The target is a PbsX family transcriptional regulator from Cupriavidus: MGFASALPMTLRENFGGALRTVRRFRKAPQEALDVVSSRTYVSSLERGLKSPTLDKIDSLAEALNVHPLTLVALTYLRSRTRSEQRAILEKVRSQLEELSKFEKKQRTEP

The starting binder is an antibody Fv: VH: QVQLQESGPGLVKPSQTLSLTCSFSGFSVSTYGPGAGWIRQPSGKGLEWLAHIGRYGNKQYNPSLKSRLTISKDTSKNQVSLKITSVTAADTAVYFCAHLNRSSGAYDYWGQGTLVTVSS VL: DIQMTQSTSSLSASVGDRVTITCRASQSIGSSLNWYQQKPGKAVKLLIYYASNLQSGVPSRFSGSGSGTDYTLTISSLQQEDFATYFCQQSSPFSWTFGQGTKLEIK

Predicted complex (target, then binder):
Amino acid sequence: MGFASALPMTLRENFGGALRTVRRFRKAPQEALDVVSSRTYVSSLERGLKSPTLDKIDSLAEALNVHPLTLVALTYLRSRTRSEQRAILEKVRSQLEELSKFEKKQRTEP
Amino acid sequence: QVQLQESGPGLVKPSQTLSLTCSFSGFSVSTYGPGAGWIRQPSGKGLEWLAHIGRYGNKQYNPSLKSRLTISKDTSKNQVSLKITSVTAADTAVYFCAHLNRSSGAYDYWGQGTLVTVSS
Amino acid sequence: DIQMTQSTSSLSASVGDRVTITCRASQSIGSSLNWYQQKPGKAVKLLIYYASNLQSGVPSRFSGSGSGTDYTLTISSLQQEDFATYFCQQSSPFSWTFGQGTKLEIK
Repeated sequence: MGFASALPMTLRENFGGALRTVRRFRKAPQEALDVVSSRTYVSSLERGLKSPTLDKIDSLAEALNVHPLTLVALTYLRSRTRSEQRAILEKVRSQLEELSKFEKKQRTEP
Repeated sequence: QVQLQESGPGLVKPSQTLSLTCSFSGFSVSTYGPGAGWIRQPSGKGLEWLAHIGRYGNKQYNPSLKSRLTISKDTSKNQVSLKITSVTAADTAVYFCAHLNRSSGAYDYWGQGTLVTVSS
Repeated sequence: DIQMTQSTSSLSASVGDRVTITCRASQSIGSSLNWYQQKPGKAVKLLIYYASNLQSGVPSRFSGSGSGTDYTLTISSLQQEDFATYFCQQSSPFSWTFGQGTKLEIK
């Protein structure tokens, strides 16, 4: 592109922003995460250069004393309006209820 | 069933180091082991949080006591330990360990407690 | 550091009474508040987590409410086995703190 444009943030960039937000919320420097990740890796995540595994999300969230679902949810919600955030969370709640009922039905059918 | 058992010296002399161990049973052995905290209660008084260690080894300490506390974990033995240095009579208490449930953010299972008396 | 205050240290009540125990945080804790029950000779028991969620195996006569700085534990119809000391505890920042406790005694 030869012209400046407003590009949407990638998923990795949104995760990086979410991680930085939670870390700042906890007043934790990047070094506070040394127990679970190198400083270089944490910097790469916050810059959107790497994509974390589920295990890494779990360990980072525990080190920051938040639930891992909070970190993942913020990743998907931070670019949305409050109205959109509420709609997304309600859709997730409804789908989880549906899946719970489906799993119960499977356990009771031959 | 999840069970926790504290082990401690019973009697400790002033200025010595108090060492406590918490043994977990009823959890699956894993690379990380369970998260746990230590809480104490002097006779006739309330509960005082001391420290906890998460599944991944992240540690938090009561700020007023931090310089005297060391929490550690031996995942292979399903044990969590606490050391308190330079003890005084003010450290006489019942010491509890408790399981840290990350989903609830609460101590959902507690040991029965072990009394430690600091006396000459 | 966040201090938790239970303004009532001792409360007398009769079997069948509705009992409310209060807890105040020195600053907002975002519903990161737990309630515990302690009886002599027994392991401490988690009753309520995250302000209002009932722990598995706890009777439904127990409930929690509140947000921000002000929280309550309610026992809707007091039973003989409910005479105990009740502690609130916050878990929102890097240090976890307990209230002083409220001892619930038989009248």

The site is largely helical, combining target Asp58 and Glu62 with nonpolar Val35, Ala63 and Leu64, basic Arg26 and the Asn65–His67 loop. Initially, heavy-chain Arg55 and Arg102 pair with both acids, heavy-chain Tyr56 and Asn58 pack alongside, and light-chain Phe94 rests against target Arg26.

Numbering is sequential along each chain. All structures and binding outcomes here are computed, not measured.

## Round 1

Heavy-chain Gly105Phe with light-chain Pro93Gly outperforms the starting design in silico. In CDR-H3, Phe105 covers target Asn65, Val66 and His67, where glycine had no lasting contact. In CDR-L3, Gly93 and Ser92 gain backbone hydrogen bonds to target Asn65, perhaps because removing proline frees the loop. Both substitutions enter the baseline, their separate contributions unknown.

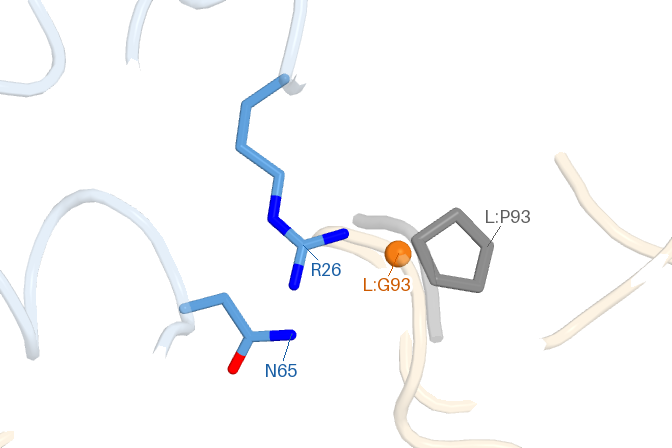
Light-chain Pro93Gly (old side chain gray, new orange) beside target Arg26 and Asn65 (blue). In every panel, a dashed line is a polar contact in that particular model; the discussion ignores those that don't recur across predictions.

## Round 2

Heavy-chain Gly54Tyr, Arg102Val and Phe105Ile are together expected to hurt. Tyr54 in CDR-H2 adds a hydrogen bond to target Asn65, but valine forfeits the salt bridges to target Asp58 and Glu62, and isoleucine only grazes the loop that phenylalanine covered.

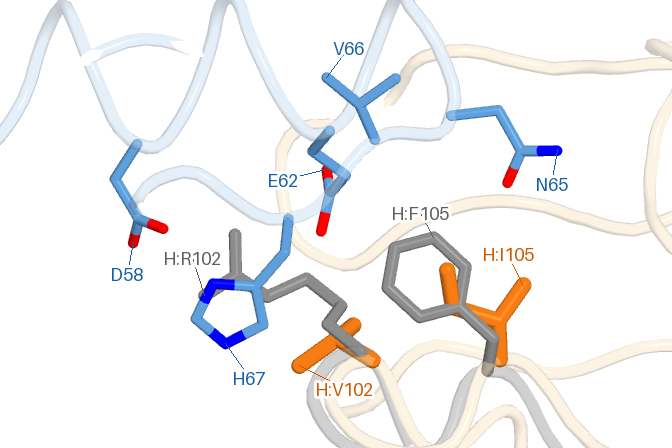
Heavy-chain Arg102Val and Phe105Ile with target Asp58, Glu62 and Asn65–His67.

## Round 3

With heavy-chain Arg102His and Phe105Gln, the design is predicted to bind worse. Histidine, shorter and mostly neutral, touches target Glu62 but makes neither salt bridge. Glutamine finds no steady partner, and the antibody docks differently.

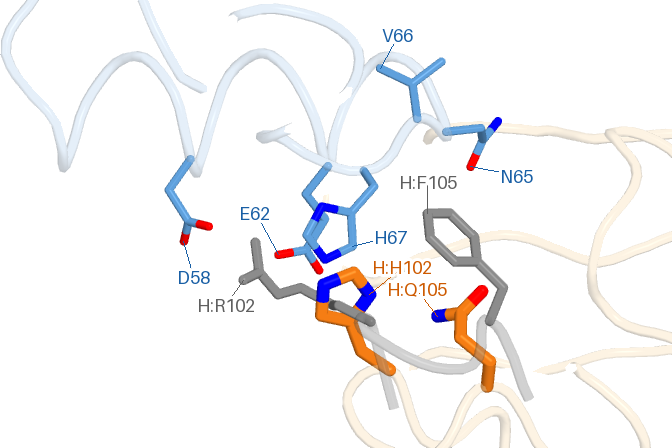
Heavy-chain Arg102His and Phe105Gln with target Asp58, Glu62 and Asn65–His67.

## Round 4

Light-chain Gly93Thr plus Phe94Tyr underperforms the baseline in silico. Threonine loses glycine's backbone bond to target Asn65. Tyrosine hydrogen-bonds to the target Glu62 backbone but leaves Arg26 and Leu64, losses that new heavy-chain contacts with target Asp55 apparently cannot offset.

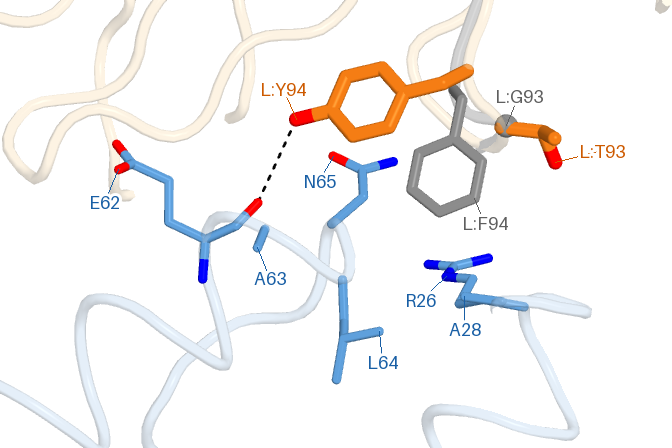
Light-chain Gly93Thr and Phe94Tyr near target Arg26, Glu62, Leu64 and Asn65.

## Round 5

Heavy-chain Arg55Asn and Arg102Val are expected to hurt as a pair. Both new residues still contact target Glu62, but neither is charged and the salt bridges disappear. This suggests that the acidic helix favors a positive partner.

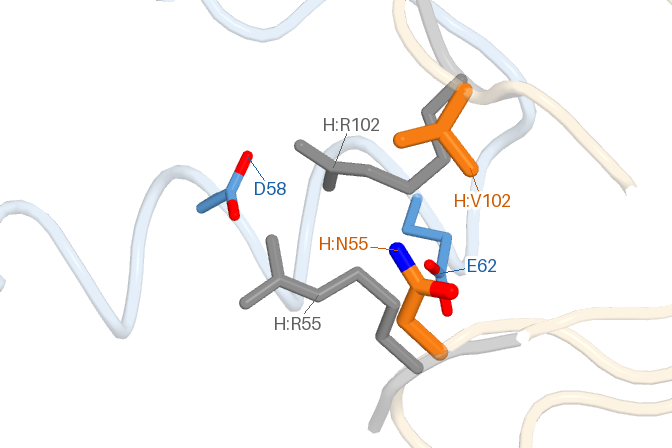
Heavy-chain Arg55Asn and Arg102Val opposite target Asp58 and Glu62.

## Round 6

The variant carrying heavy-chain Phe105Thr and light-chain Phe94His is predicted to bind far worse. Both phenyl rings that flanked target Asn65 give way to more polar groups. Lost packing is a plausible cause, although the complex cannot be modelled reliably.

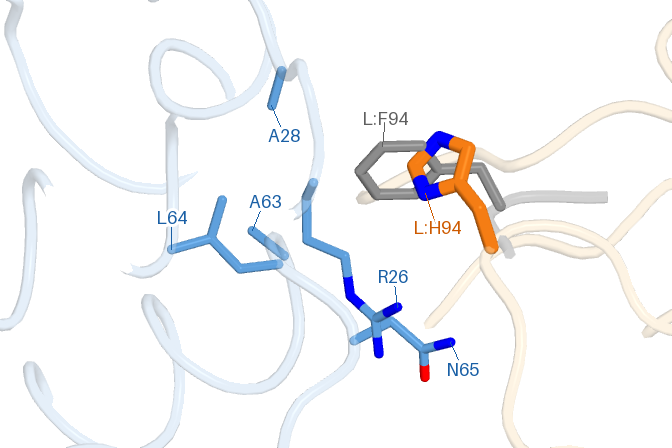
Light-chain Phe94His near target Arg26, Leu64 and Asn65.

## Round 7

Heavy-chain Gly57Met with light-chain Phe94Glu underperforms in silico. Methionine, like glycine, only brushes target Val35. Glutamate gives up the ring's packing against target Arg26, Leu64 and Asn65 without forming a salt bridge to that arginine.

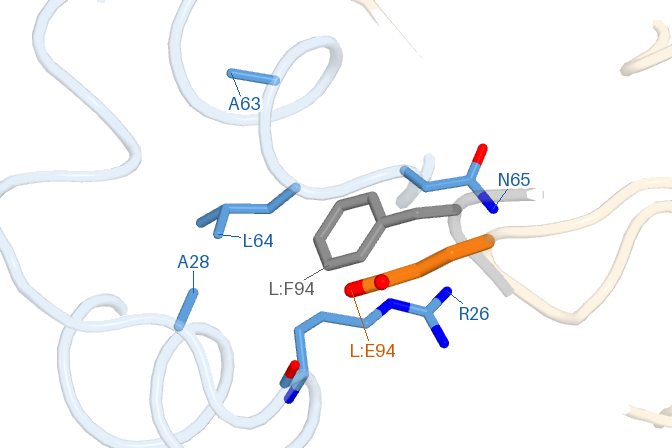
Light-chain Phe94Glu near target Arg26, Leu64 and Asn65.

## Round 8

Introducing heavy-chain Gly57Tyr and Asn58Tyr is expected to hurt greatly. The original residues lie beside target Val35 and Ala63, respectively. Two large rings might crowd this part of CDR-H2, but no dependable docking arrangement emerges to confirm it.

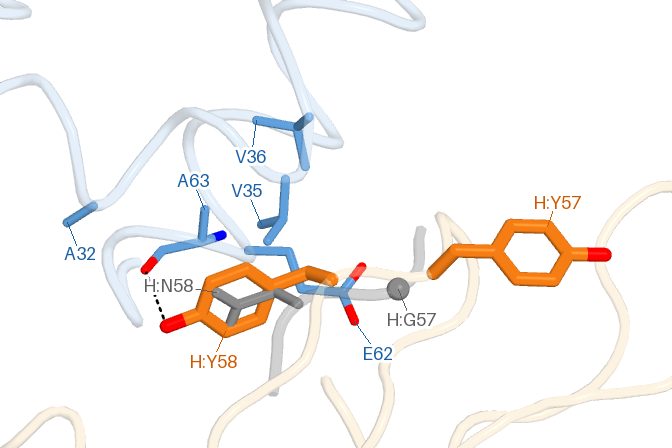
Heavy-chain Gly57Tyr and Asn58Tyr with target Val35, Glu62 and Ala63.

## Round 9

Heavy-chain Ser103Asn and Phe105Val, combined with light-chain Gly93Ile, give a design predicted to bind worse. Asparagine gains a hydrogen bond to target His67, but valine scarcely reaches that loop. On the light chain, Ile93 loses the bond to target Asn65 and Phe94 leaves target Arg26 and Leu64, echoing round 4.

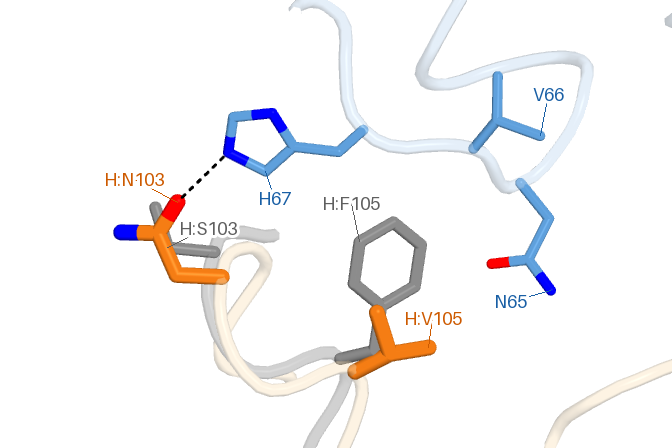
Heavy-chain Ser103Asn and Phe105Val beside target Asn65, Val66 and His67.

## Round 10

Heavy-chain Asn58Val with Ala106Gly underperforms by a wide margin in silico. The asparagine lay against target Ala63, while the alanine had no stable contact. Glycine could loosen CDR-H3, but the variant cannot be placed with confidence, leaving the cause unresolved.

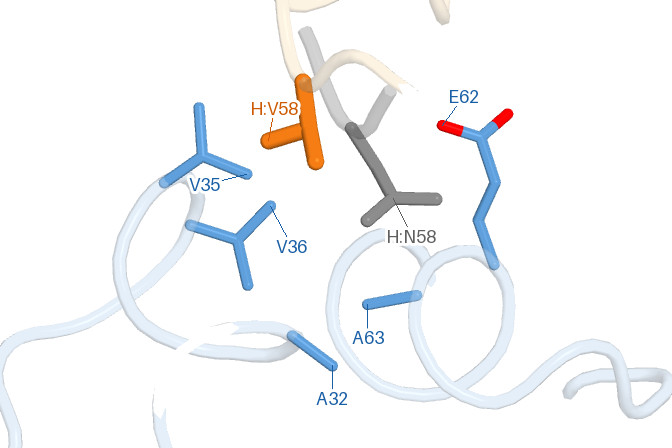
Heavy-chain Asn58Val, overlaid on the baseline pose, near target Val35, Glu62 and Ala63.

## Round 11

Pairing heavy-chain Phe105His with light-chain Phe94Tyr is expected to hurt. Histidine retains target Asn65 and Val66 but loses His67, and tyrosine merely skims target Ala32. Light-chain Ser92 also loses its bond to target Asn65. Aromatic character alone seems insufficient to preserve these contacts.

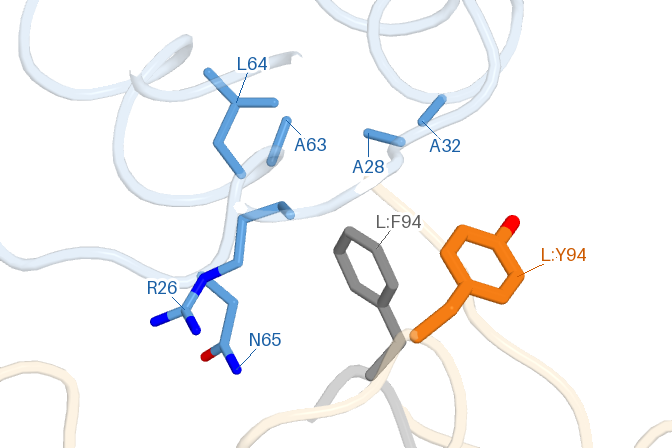
Light-chain Phe94Tyr with target Arg26, Ala32, Leu64 and Asn65.

## Round 12

Heavy-chain Ser103Asp and Phe105Pro leave predicted binding about the same and are not retained. Proline abandons the ring's packing, while aspartate hydrogen-bonds to target His67 and heavy-chain Lys66 gains a salt bridge to target Glu31. These polar contacts may compensate; evidently phenylalanine is not indispensable here.

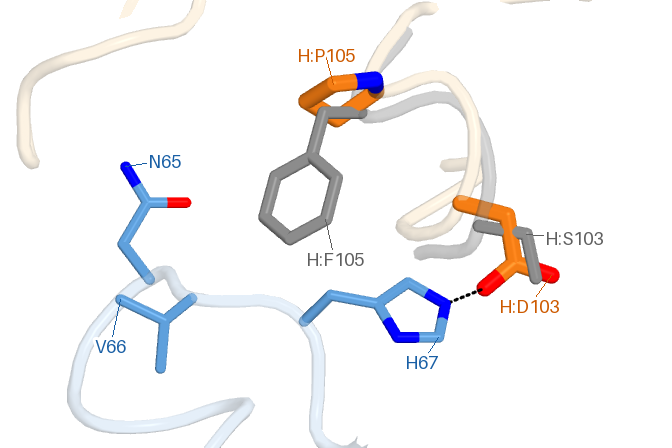
Heavy-chain Ser103Asp and Phe105Pro beside target Asn65, Val66 and His67.

## Round 13

Heavy-chain Tyr56Ser with Asn58Val roughly matches the baseline in silico, so the baseline stands. Serine loses tyrosine's contacts with target Asp58 but adds a hydrogen bond to Glu62. Valine extends packing from target Ala63 to Val35 and Glu62, possibly balancing the missing ring.

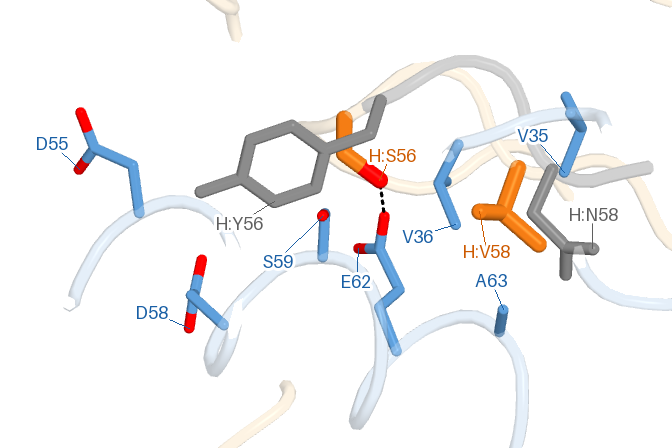
Heavy-chain Tyr56Ser and Asn58Val with target Val35, Asp58, Glu62 and Ala63.

## Round 14

A design with heavy-chain Gly54Pro and Arg102Lys is predicted to bind far worse. Lysine keeps the charge that paired with target Asp58 and Glu62 but lacks arginine's forked hydrogen-bonding group, and proline may distort CDR-H2. Without a trustworthy complex, neither explanation can be checked.

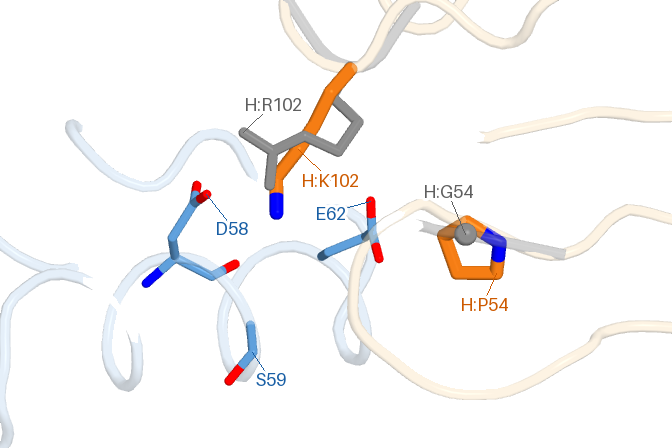
Heavy-chain Gly54Pro and Arg102Lys, overlaid on the baseline pose, near target Asp58, Ser59 and Glu62.

## Round 15

Light-chain Ser31Lys, Ser91Asn and Ser92Gly together underperform in silico. None of the new residues holds the target, whereas both CDR-L3 serines made backbone bonds to target Asn65, and Ser92 also to target Arg26. The antibody shifts and heavy-chain Tyr56 loses target Asp58, suggesting that light-chain changes can propagate across the interface.

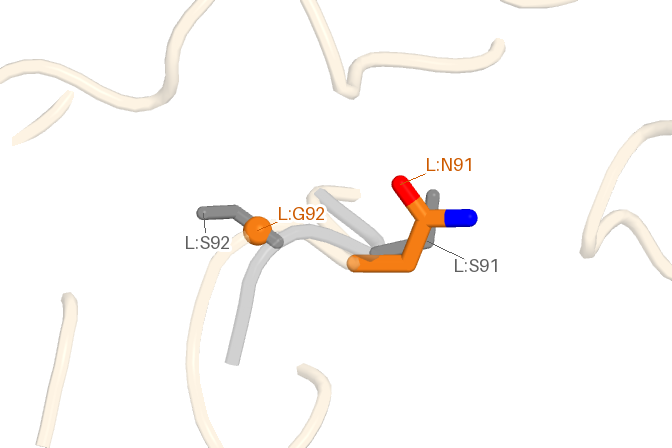
Light-chain Ser91Asn and Ser92Gly, with the baseline binder overlaid on the new pose.

## Round 16

Heavy-chain Gly57Asp and Phe105Val with light-chain Phe94Met are expected to make little difference and are not carried forward. Valine again makes scant contact, but aspartate packs against target Val35. Methionine preserves packing with target Arg26 and Leu64, so a flexible nonpolar chain may partly replace the ring.

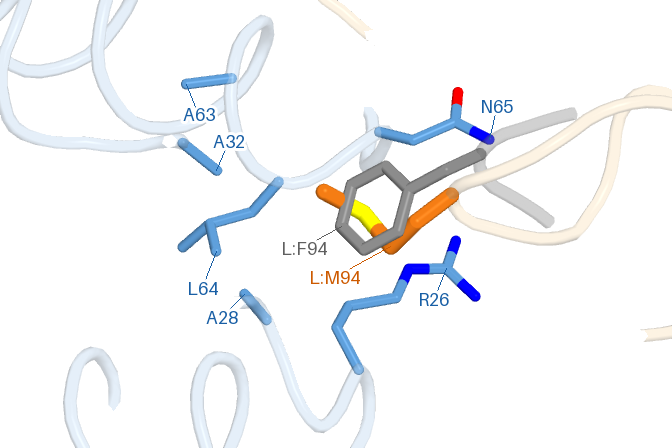
Light-chain Phe94Met near target Arg26, Leu64 and Asn65.

## Round 17

Heavy-chain Leu100Phe with light-chain Ser91Asn outperforms the baseline in silico, and both are kept. The contacts do not explain why. Heavy-chain position 100 has no steady target contact before or after, asparagine keeps serine's backbone bond to target Asn65, and some neighbouring contacts are lost. An internal effect on loop shape is possible.

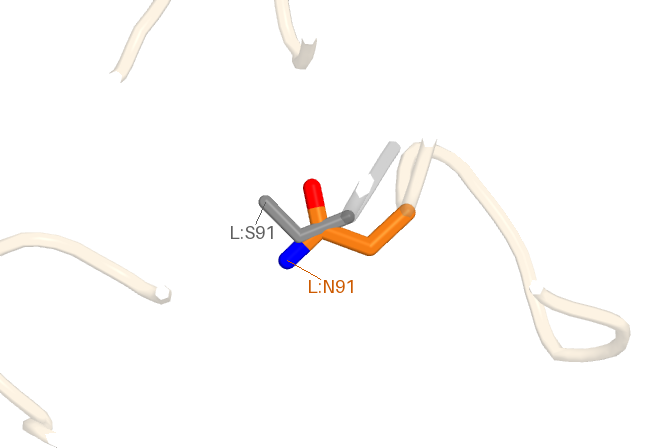
Light-chain Ser91Asn, with no target residue close enough to be drawn.

## Round 18

Heavy-chain Asn58Val and Gln60Arg with light-chain Ser31Arg are expected to help, and all join the baseline. Valine retains packing against target Glu62 and Ala63, adds nonpolar Val35 and makes a backbone bond to Glu62. Unlike glutamine, heavy-chain Arg60 hydrogen-bonds to the target Glu62 backbone, while light-chain position 31 still lacks steady contact. Light-chain Ser92 and Phe94 regain target Asn65, although heavy-chain Arg102 loses its salt bridge to target Glu62.

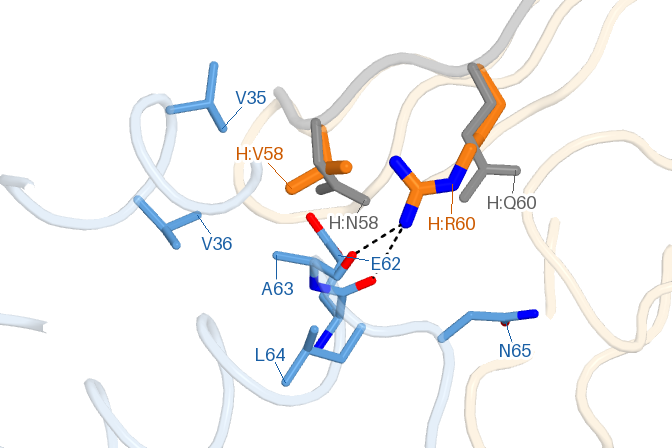
Heavy-chain Asn58Val and Gln60Arg with target Val35, Glu62 and Ala63.

## What the predictions favor

The best design combines the substitutions of rounds 1, 17 and 18: VH: QVQLQESGPGLVKPSQTLSLTCSFSGFSVSTYGPGAGWIRQPSGKGLEWLAHIGRYGVKRYNPSLKSRLTISKDTSKNQVSLKITSVTAADTAVYFCAHFNRSSFAYDYWGQGTLVTVSS VL: DIQMTQSTSSLSASVGDRVTITCRASQSIGRSLNWYQQKPGKAVKLLIYYASNLQSGVPSRFSGSGSGTDYTLTISSLQQEDFATYFCQQNSGFSWTFGQGTKLEIK

It is predicted to bind far better than the starting antibody, with moderate confidence in the modelled interface.

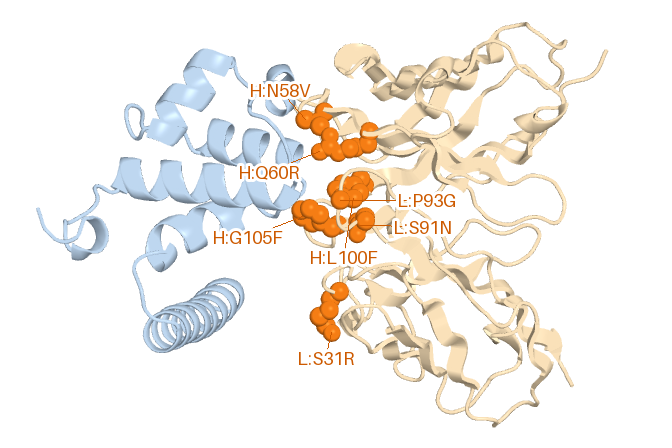
The final complex, with the target pale blue, the binder pale orange and side chains that differ from the start as orange spheres.

At the target's acidic helix, the predictions favor positive charge supported by backbone hydrogen bonds. Heavy-chain Arg102 pairs with target Asp58, and every variant replacing it underperforms, though always with other substitutions present. Heavy-chain Arg55, Tyr56, Val58 and Arg60 converge on target Glu62. Compact, nonpolar valine appears to suit target Val35 and Ala63, but its outcome depends on the accompanying changes.

Around target Asn65, the predictions favor backbone bonds from light-chain positions 91 to 93, with serine at 92 and glycine at 93. Light-chain position 94 does best with a nonpolar side chain against target Arg26 and Leu64: phenylalanine, or possibly methionine. Heavy-chain Phe105 covers target Val66 and His67, but is replaceable in some combinations.

Since no substitution is tested alone, the cautions are inferences. The predictions argue against removing the charge opposite target Asp58, placing branched residues at light-chain 93 or polar groups at light-chain 94, and introducing proline at heavy-chain 54, paired bulky rings at heavy-chain 57 and 58, or glycine at heavy-chain 106.